Side-chain requirements for a minibinder against a bacterial DNA-binding protein

The chemical problem at this site is to cover a largely nonpolar surface while accommodating the charges around it. The target, a bacterial DNA-binding protein or possibly one domain of it, presents a proline-containing loop beside strands bearing aliphatic and aromatic side chains, with arginine, lysine and glutamate nearby. Burying nonpolar groups is generally favorable, whereas burying a charge without a partner is costly.

The target sequence is: MSIPESVFTRLSAELPPVVARAAVPRLLGGLISAGTLANEDSAGTGPAGRFYLGKKAAYEREALVAWLRDRLSASKKAKPGRREAA

The starting binder, a 94-residue minibinder, is: MDPFSGLSGSVSELARRVARRLYRRFSAVDGRLAELFVEFMRRHAPAFSAALDPDDESHNEGLVFLGFALITLRVRPEFAGPFRIVLEDMRRRS

The predicted pose of the binder on its target:
């Protein structure tokens, strides 16, 4: 079972150009928590190009969506931890 | 006249308030950039309405500012200076 590409196309169309980490759970219907993103960023496996607005992390929309695509594909293939080599 | 009176009814008052504050900042620096900002908000304000934090308006201004800068500078890099001036003003006031 695979996630249809149209889901990621819809996310790209409906997300604002910049997304605060804290808003991600609300915008994605709870698929990914802010804590998960923080852990992934700490491990070096989060969305590319993370930056800060003051003390709060944020992502470009396209980087967040690309990361989701890779994460959901990788999680489906195998069931090791969510992190790879770091 | 309120340049944001034509925004979709789905756009939150929070997003409208952020838009008005940023419009004032852009207008003080470059009127052409301010008009581009109005068009940007016409397209993206609904998406921002769901994404803003009602408890942190400076954060919200930063999100909208950067979204506008990212989209605009890809096509119109000549506005980099005006964006930098506005950003410095926003940081000074925080």
């Amino acid at each position: 079972m695979s996630i249809p590409e149209s889901v990621f196309t819809r996310l790209s169309a409906e997300l604002p150009p910049v997304v605060a980490r804290a808003a991600v759970p609300r915008l994605l219907g709870g698929l990914i928590s802010a804590g998960t993103l923080a852990n992934e960023d700490s491990a070096g496996t989060g969305p590319a190009g993370r930056f800060y607005l003051g003390k709060k992390a944020a992502y470009e929309r396209e980087a967040l969506v690309a990361w989701l695509r890779d994460r959901l594909s990788a999680s489906k293939k195998a069931k090791p931890g969510r992190r790879e080599a770091a | 006249m309120d340049p944001f009176s034509g925004l979709s009814g789905s756009v939150s008052e929070l997003a409208r308030r952020v838009a008005r504050r940023l419009y004032r900042r852009f207008s003080a620096v470059d009127g052409r950039l301010a008009e581009l900002f109005v068009e940007f908000m016409r397209r993206h304000a609904p998406a921002f309405s769901a994404a803003l934090d009602p408890d942190d308006e400076s954060h919200n201004e930063g999100l909208v500012f950067l979204g506008f800068a990212l989209i605009t500078l890809r096509v119109r890099p000549e506005f980099a200076g005006p964006f930098r001036i506005v950003l410095e003003d926003m940081r000074r006031r925080s």

The binder's second helix lies against target P16 and P17 and reaches R26 and L27. Its third helix covers the target strands around V18, F51, L53 and E60, and the intervening binder loop forms salt bridges with target K56. All structures and outcomes here are model predictions, and experiments might show otherwise. Substitutions are always in the binder. Each candidate is built on and compared with the current lead, initially the starting design, and its substitutions are carried forward only if predicted binding improves.

1. The first candidate combines A47I and A50R in the second helix. Binder A47 rests on target P16, and A50 makes a backbone hydrogen bond with target R26. The variant is dropped, as it is predicted to bind worse. No reliable bound arrangement emerges. Isoleucine may crowd the proline, or the new arginine may be repelled by R26, but the two effects cannot be separated.

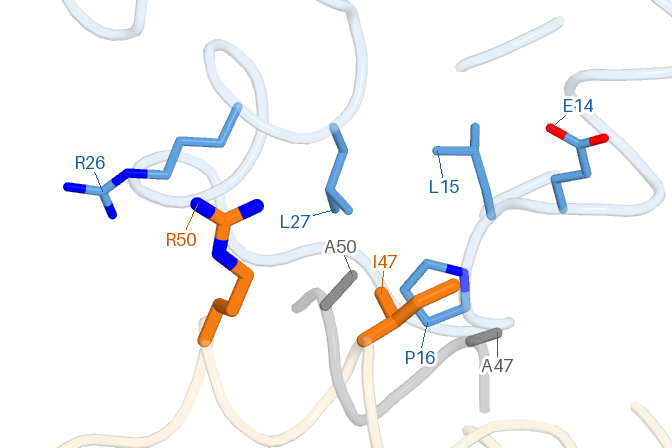
A47I and A50R are shown near target P16, R26 and L27, with old side chains in gray, new ones in orange and target residues in blue. Dashes in these pictures mark polar contacts in a single prediction; the description keeps to bonds found in a majority of the models.

2. D56F replaces a loop aspartate that pairs with target K56, while L66V shortens a third-helix leucine lying on target F51 and L53. Should these be adopted, the target is expected to be held more weakly. The variant's placement is uncertain. Phenylalanine cannot form the salt bridge, and valine is less suited to a helix than leucine, so either could be responsible.

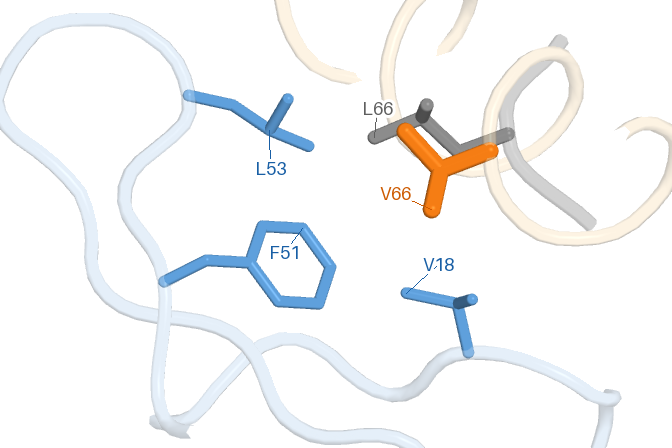
L66V is shown with target V18, F51 and L53.

3. H59Y and G67R both alter the third helix, where H59 contacts target L53 and K56 and G67 only grazes target P17 and V18. Were the binder to take them on, the predicted result would be a loss of binding. The new contacts cannot be assigned. One plausible cause is that arginine brings a long, charged chain to a nonpolar spot where glycine needs almost no room.

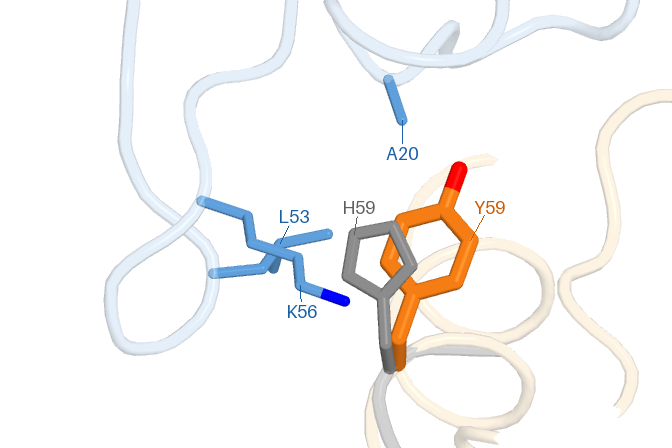
H59Y, laid onto the earlier design's pose, is shown with target A20, L53 and K56.

4. A15M lengthens a first-helix residue that has no lasting contact with the target. With this substitution, the computed verdict is that binding worsens. The complex is poorly defined, and the contacts offer no explanation. Methionine might disturb the packing of the binder's own helices.

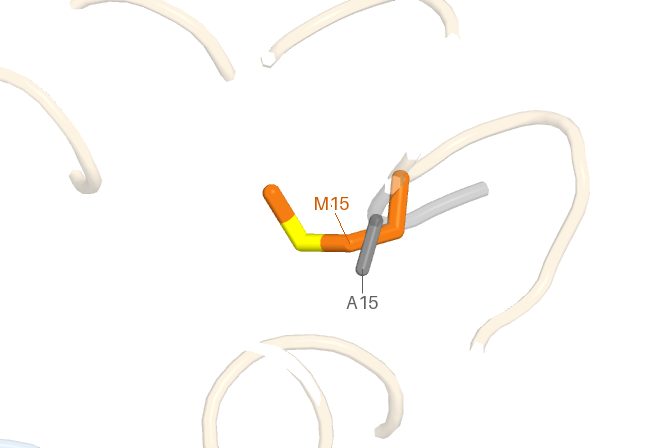
A15M is shown with no target residue close enough to be drawn.

5. F48Y and A51S each add a hydroxyl to the second helix. Binder F48 covers target P16 and P17, while A51 touches target P16 and L27 and makes a backbone hydrogen bond with R26. Predicted binding shows a loss relative to the current lead, and no dependable complex is obtained. The likely difficulty is that a hydroxyl gives up water on burial and finds no replacement partner among proline and leucine side chains.

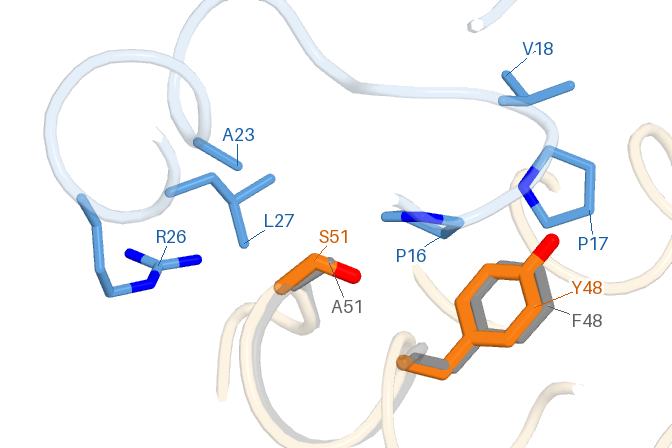
A51S and F48Y are shown with target P16, P17, R26 and L27.

6. A51V enlarges the alanine beside target P16 and L27, and I71V trims a third-helix isoleucine resting on target P17. This variant is set aside, with weaker predicted binding. Its position on the target is unresolved. A branched side chain may fit poorly at binder position 51, although a contribution from I71V cannot be excluded.

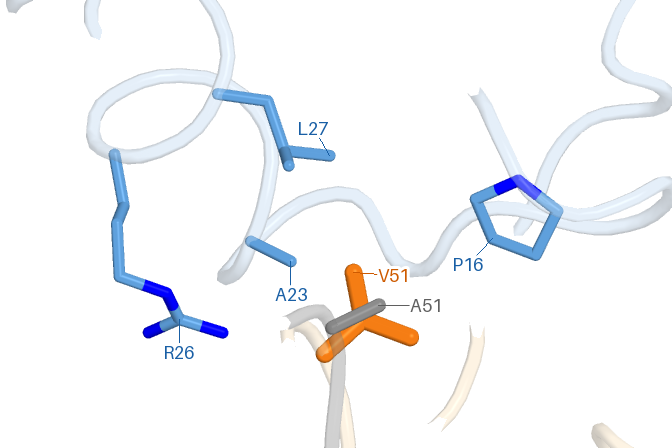
A51V is shown with target P16, A23, R26 and L27.

7. H59L exchanges the histidine lying against target L53 and K56 for an aliphatic residue. Should it be adopted, the target is expected to be held about equally tightly, so the current lead stands. Leucine contacts the same target residues. Packing against L53 and the hydrocarbon stem of K56 apparently does not require an imidazole ring.

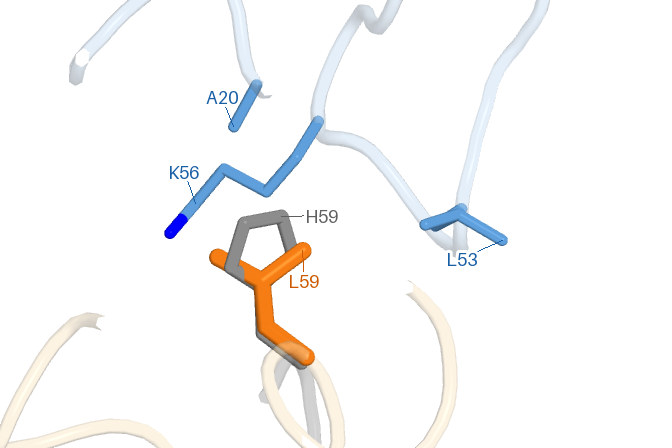
H59L is shown with target A20, L53 and K56.

8. L66A and L70F redistribute bulk along the third helix, where L66 contacts target F51 and L53 and L70 contacts target E60. Were the binder to take on both, the predicted result would be an improvement in binding, and this candidate becomes the current lead. A66 keeps F51 but no longer reaches L53, while F70 remains against E60. Shrinking one side chain may let the ring a helical turn away settle onto the strands, but neither substitution can be credited alone.

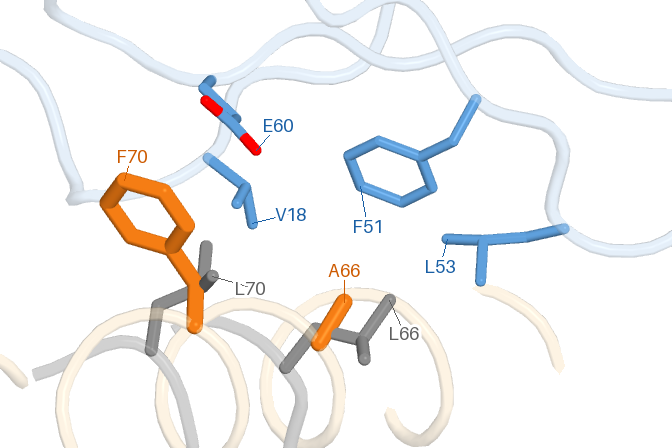
L66A and L70F are shown with target V18, F51, L53 and E60.

9. A47M and F48L alter neighboring binder residues, the alanine on target P16 and the phenylalanine spanning P16 and P17. The computed verdict is that binding worsens greatly. No trustworthy binding mode is found. Aromatic faces stack well against proline rings, so losing the phenylalanine is a plausible cause, and methionine may add crowding.

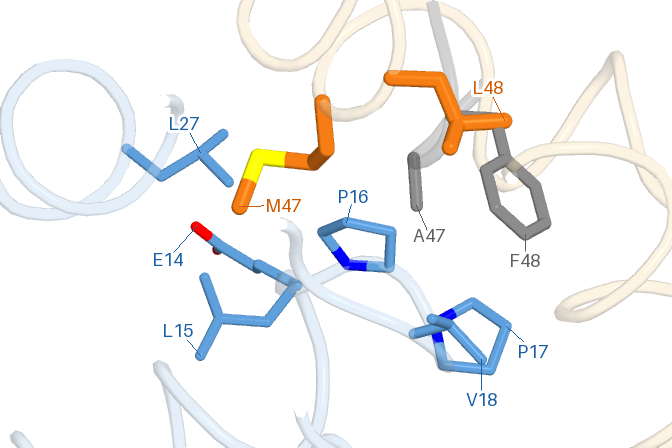
A47M and F48L are shown with target P16, P17, V18 and L27.

10. A47T and A51K replace the binder alanines that meet target P16, the latter also touching target L27. Predicted binding shows a large loss relative to the current lead. The model cannot place this variant with any certainty. Both residues bring bulk and polarity to a close nonpolar contact, and lysine would also put a positive charge near target R26.

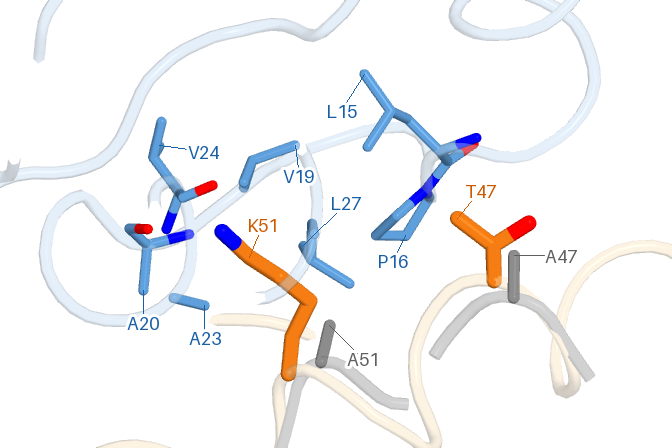
A51K and A47T, laid onto the earlier design's pose, are shown with target P16, A23 and L27.

11. F48V, made alone, replaces the ring over target P16 and P17 with a short branched side chain. The variant is rejected, since it is predicted to bind far worse. Although its contacts are unresolved, the loss can here be assigned to one position. Valine is nonpolar too, which suggests that the prolines call for the reach and flat face of phenylalanine.

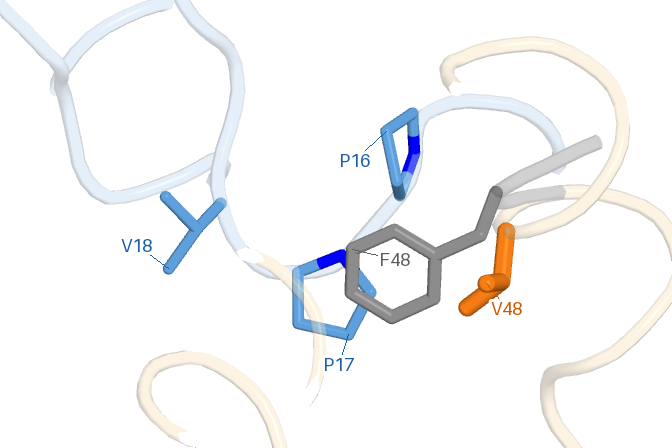
F48V is shown with target P16, P17 and V18.

12. H59D puts an acid in place of the histidine on target L53 and K56, and A66L restores leucine where alanine touches target F51. Should both be adopted, the target is expected to be held much more weakly. No settled complex results. Aspartate might seem a partner for K56, but it would also press a charge against L53. The restored leucine could separately compete for space with binder F70.

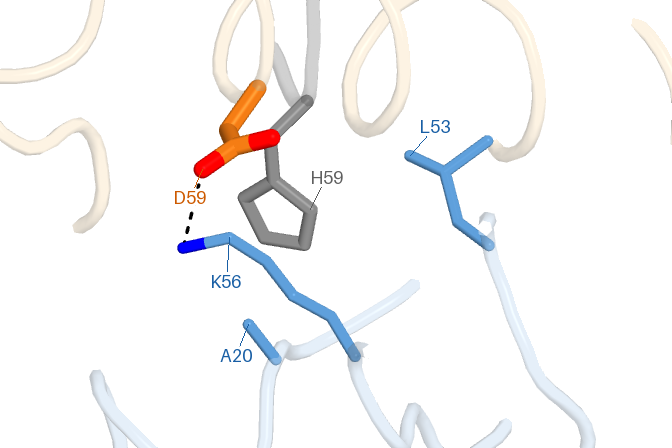
H59D is shown with target A20, L53 and K56.

13. L63F enlarges a third-helix leucine seated among target V18, A20 and L53. Were the binder to take it on, the predicted result would be a loss of binding. The bound geometry becomes doubtful. Since both residues are hydrophobic, shape is the probable cause: this recess may accept leucine yet be too confined for a rigid ring.

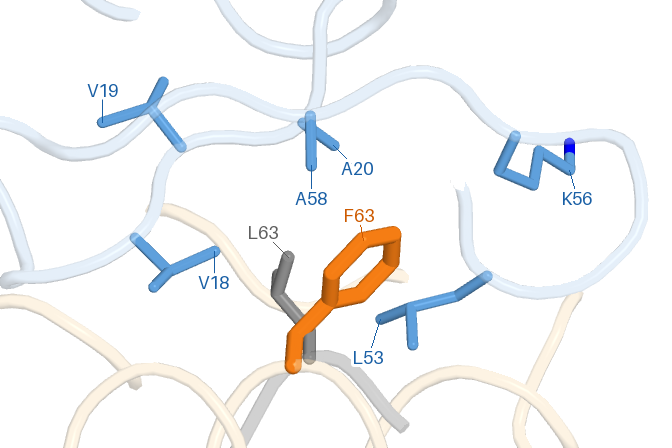
L63F is shown with target V18, A20, L53 and K56.

14. A15M is now made in the current lead, where the first-helix alanine still lacks a persistent target contact. The computed verdict is again that binding worsens, with no well-defined complex. The same outcome in both backgrounds is consistent with an indirect effect on the binder's fold, though the contacts cannot establish this.

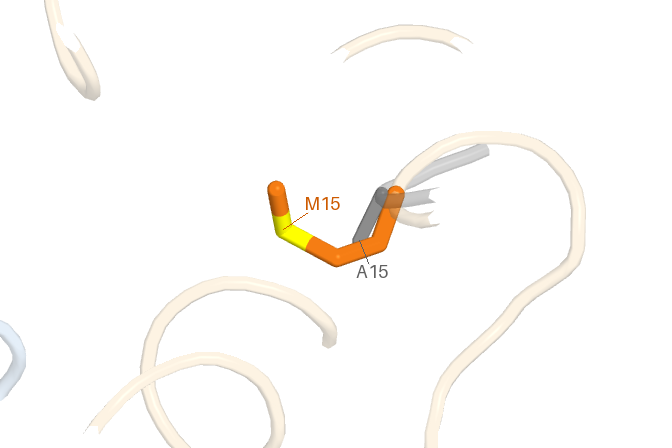
A15M is shown in the current lead, with no target residue near enough to be drawn.

15. E35A removes a second-helix charge that makes no sustained target contact, and I71T replaces the isoleucine on target P17 with a smaller, more polar residue. Predicted binding shows a large gain, and this candidate becomes the current lead. A35 stays clear of the target and T71 still touches P17, so the contacts do not explain the gain. Alanine may stabilize the helix, or threonine may fit more closely, but their contributions are not separable.

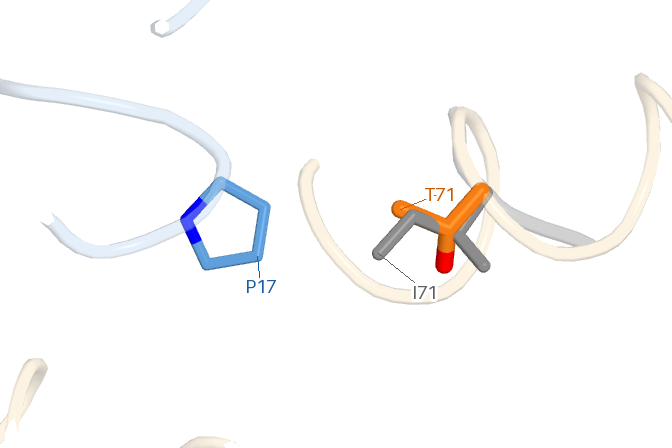
I71T is shown with target P17.

16. A66Y places a large aromatic side chain where the binder's alanine touches target F51. The variant brings no appreciable predicted gain or loss and is not retained. Tyrosine contacts F51 and also reaches target L53. This position evidently has room for a ring, but the added coverage seems to bring no net benefit.

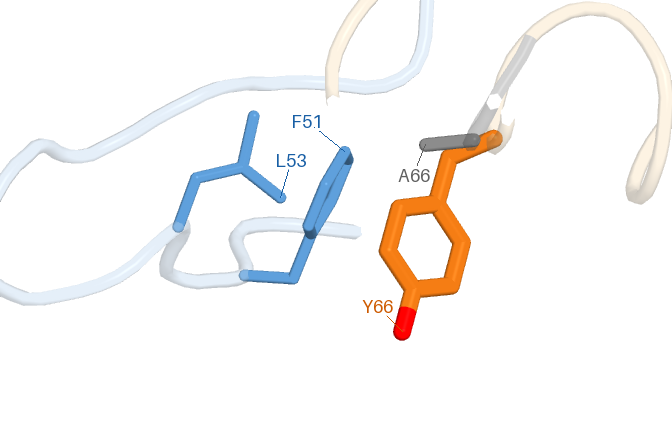
A66Y is shown with target F51 and L53.

17. A51L enlarges the alanine on target P16 and L27, while D53P replaces a binder loop aspartate that now only brushes target K56. Should these be adopted, the target is expected to be held far more weakly. Yet L51 keeps its neighbors, adds target A23 and makes a backbone hydrogen bond with R26, and P53 meets target A20. These added contacts do not account for the loss. Leucine may wedge the helix outward, or proline may strain the loop.

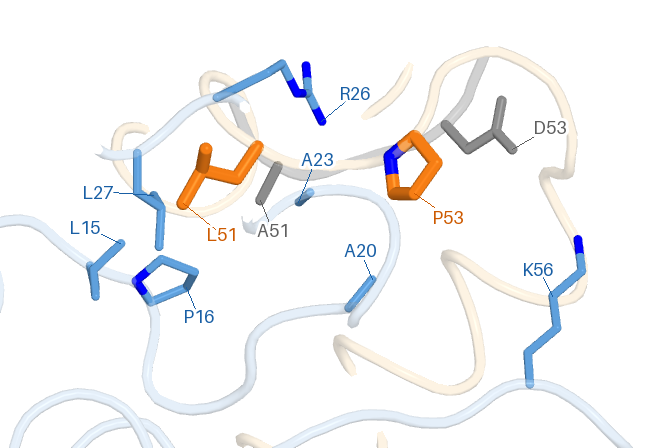
A51L and D53P are shown with target P16, A20, A23, R26, L27 and K56.

18. H59L is made in the current lead, where the histidine still lies against target L53 and K56. Were the binder to take it on, the predicted result would be an improvement in binding, and the substitution is carried forward. Leucine retains both contacts, while binder F48 and L63 lose touch with target V18, suggesting a small shift in seating. Its nonpolar surface may suit L53 better than histidine does. Because the same substitution is neutral in candidate 7, its value appears to depend on the changes adopted since.

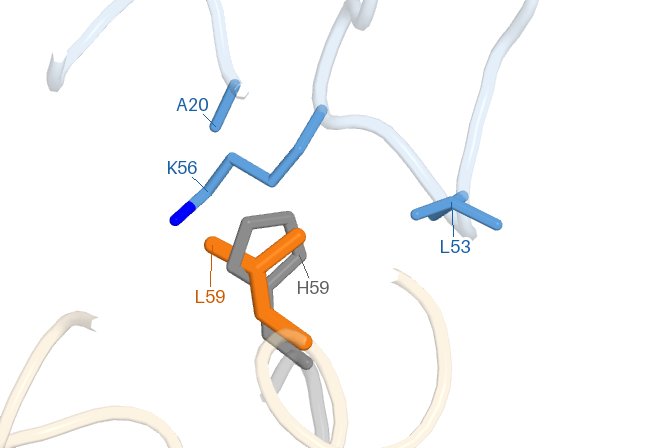
H59L is shown in the updated background with target A20, L53 and K56.

The best design overall carries E35A, H59L, L66A, L70F and I71T. It is predicted to bind far better than the starting design, with a confidently modelled interface.

Its sequence is: MDPFSGLSGSVSELARRVARRLYRRFSAVDGRLAALFVEFMRRHAPAFSAALDPDDESLNEGLVFAGFAFTTLRVRPEFAGPFRIVLEDMRRRS

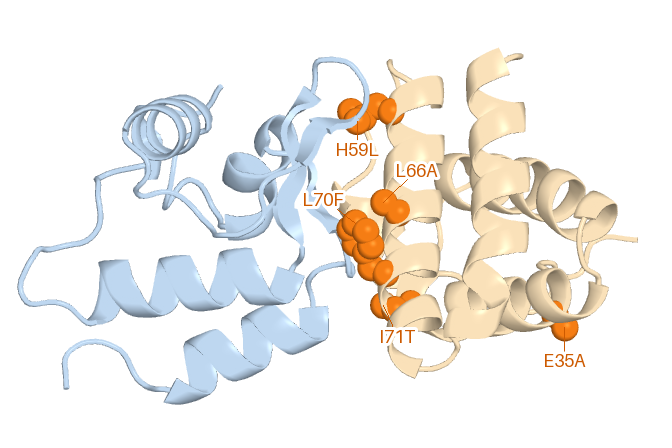
The whole final complex is shown with the target in pale blue, the binder in pale orange and the side chains that differ from the start as orange spheres.

Around target P16 and P17, the predictions favor phenylalanine at binder position 48 flanked by alanines at 47 and 51, with F40, H44 and T71 also contacting P17. The evidence is firmest for F48. Every replacement of the alanines accompanies a predicted loss, but always alongside a second substitution. Across the target strands, the predictions favor leucine at binder position 63, against A20 and L53, and at 59, against L53 and K56. Binder F70, adopted together with A66, covers target V18, F51 and E60, while position 66 tolerates either alanine or tyrosine.

Polar contacts complete the modelled interface: binder D56 pairs with target K56, binder R74 pairs with target E60, and binder A50 makes a backbone hydrogen bond with target R26, although none is tested in isolation. Away from the interface, the preferred design keeps A15 and carries A35. The predictions argue against shrinking F48, placing a ring at binder position 63 or methionine at 15, and, less conclusively, adding bulk or polarity beside target P16 or charge against target L53. Overall, they favor closely fitted nonpolar side chains over a simple increase in contact.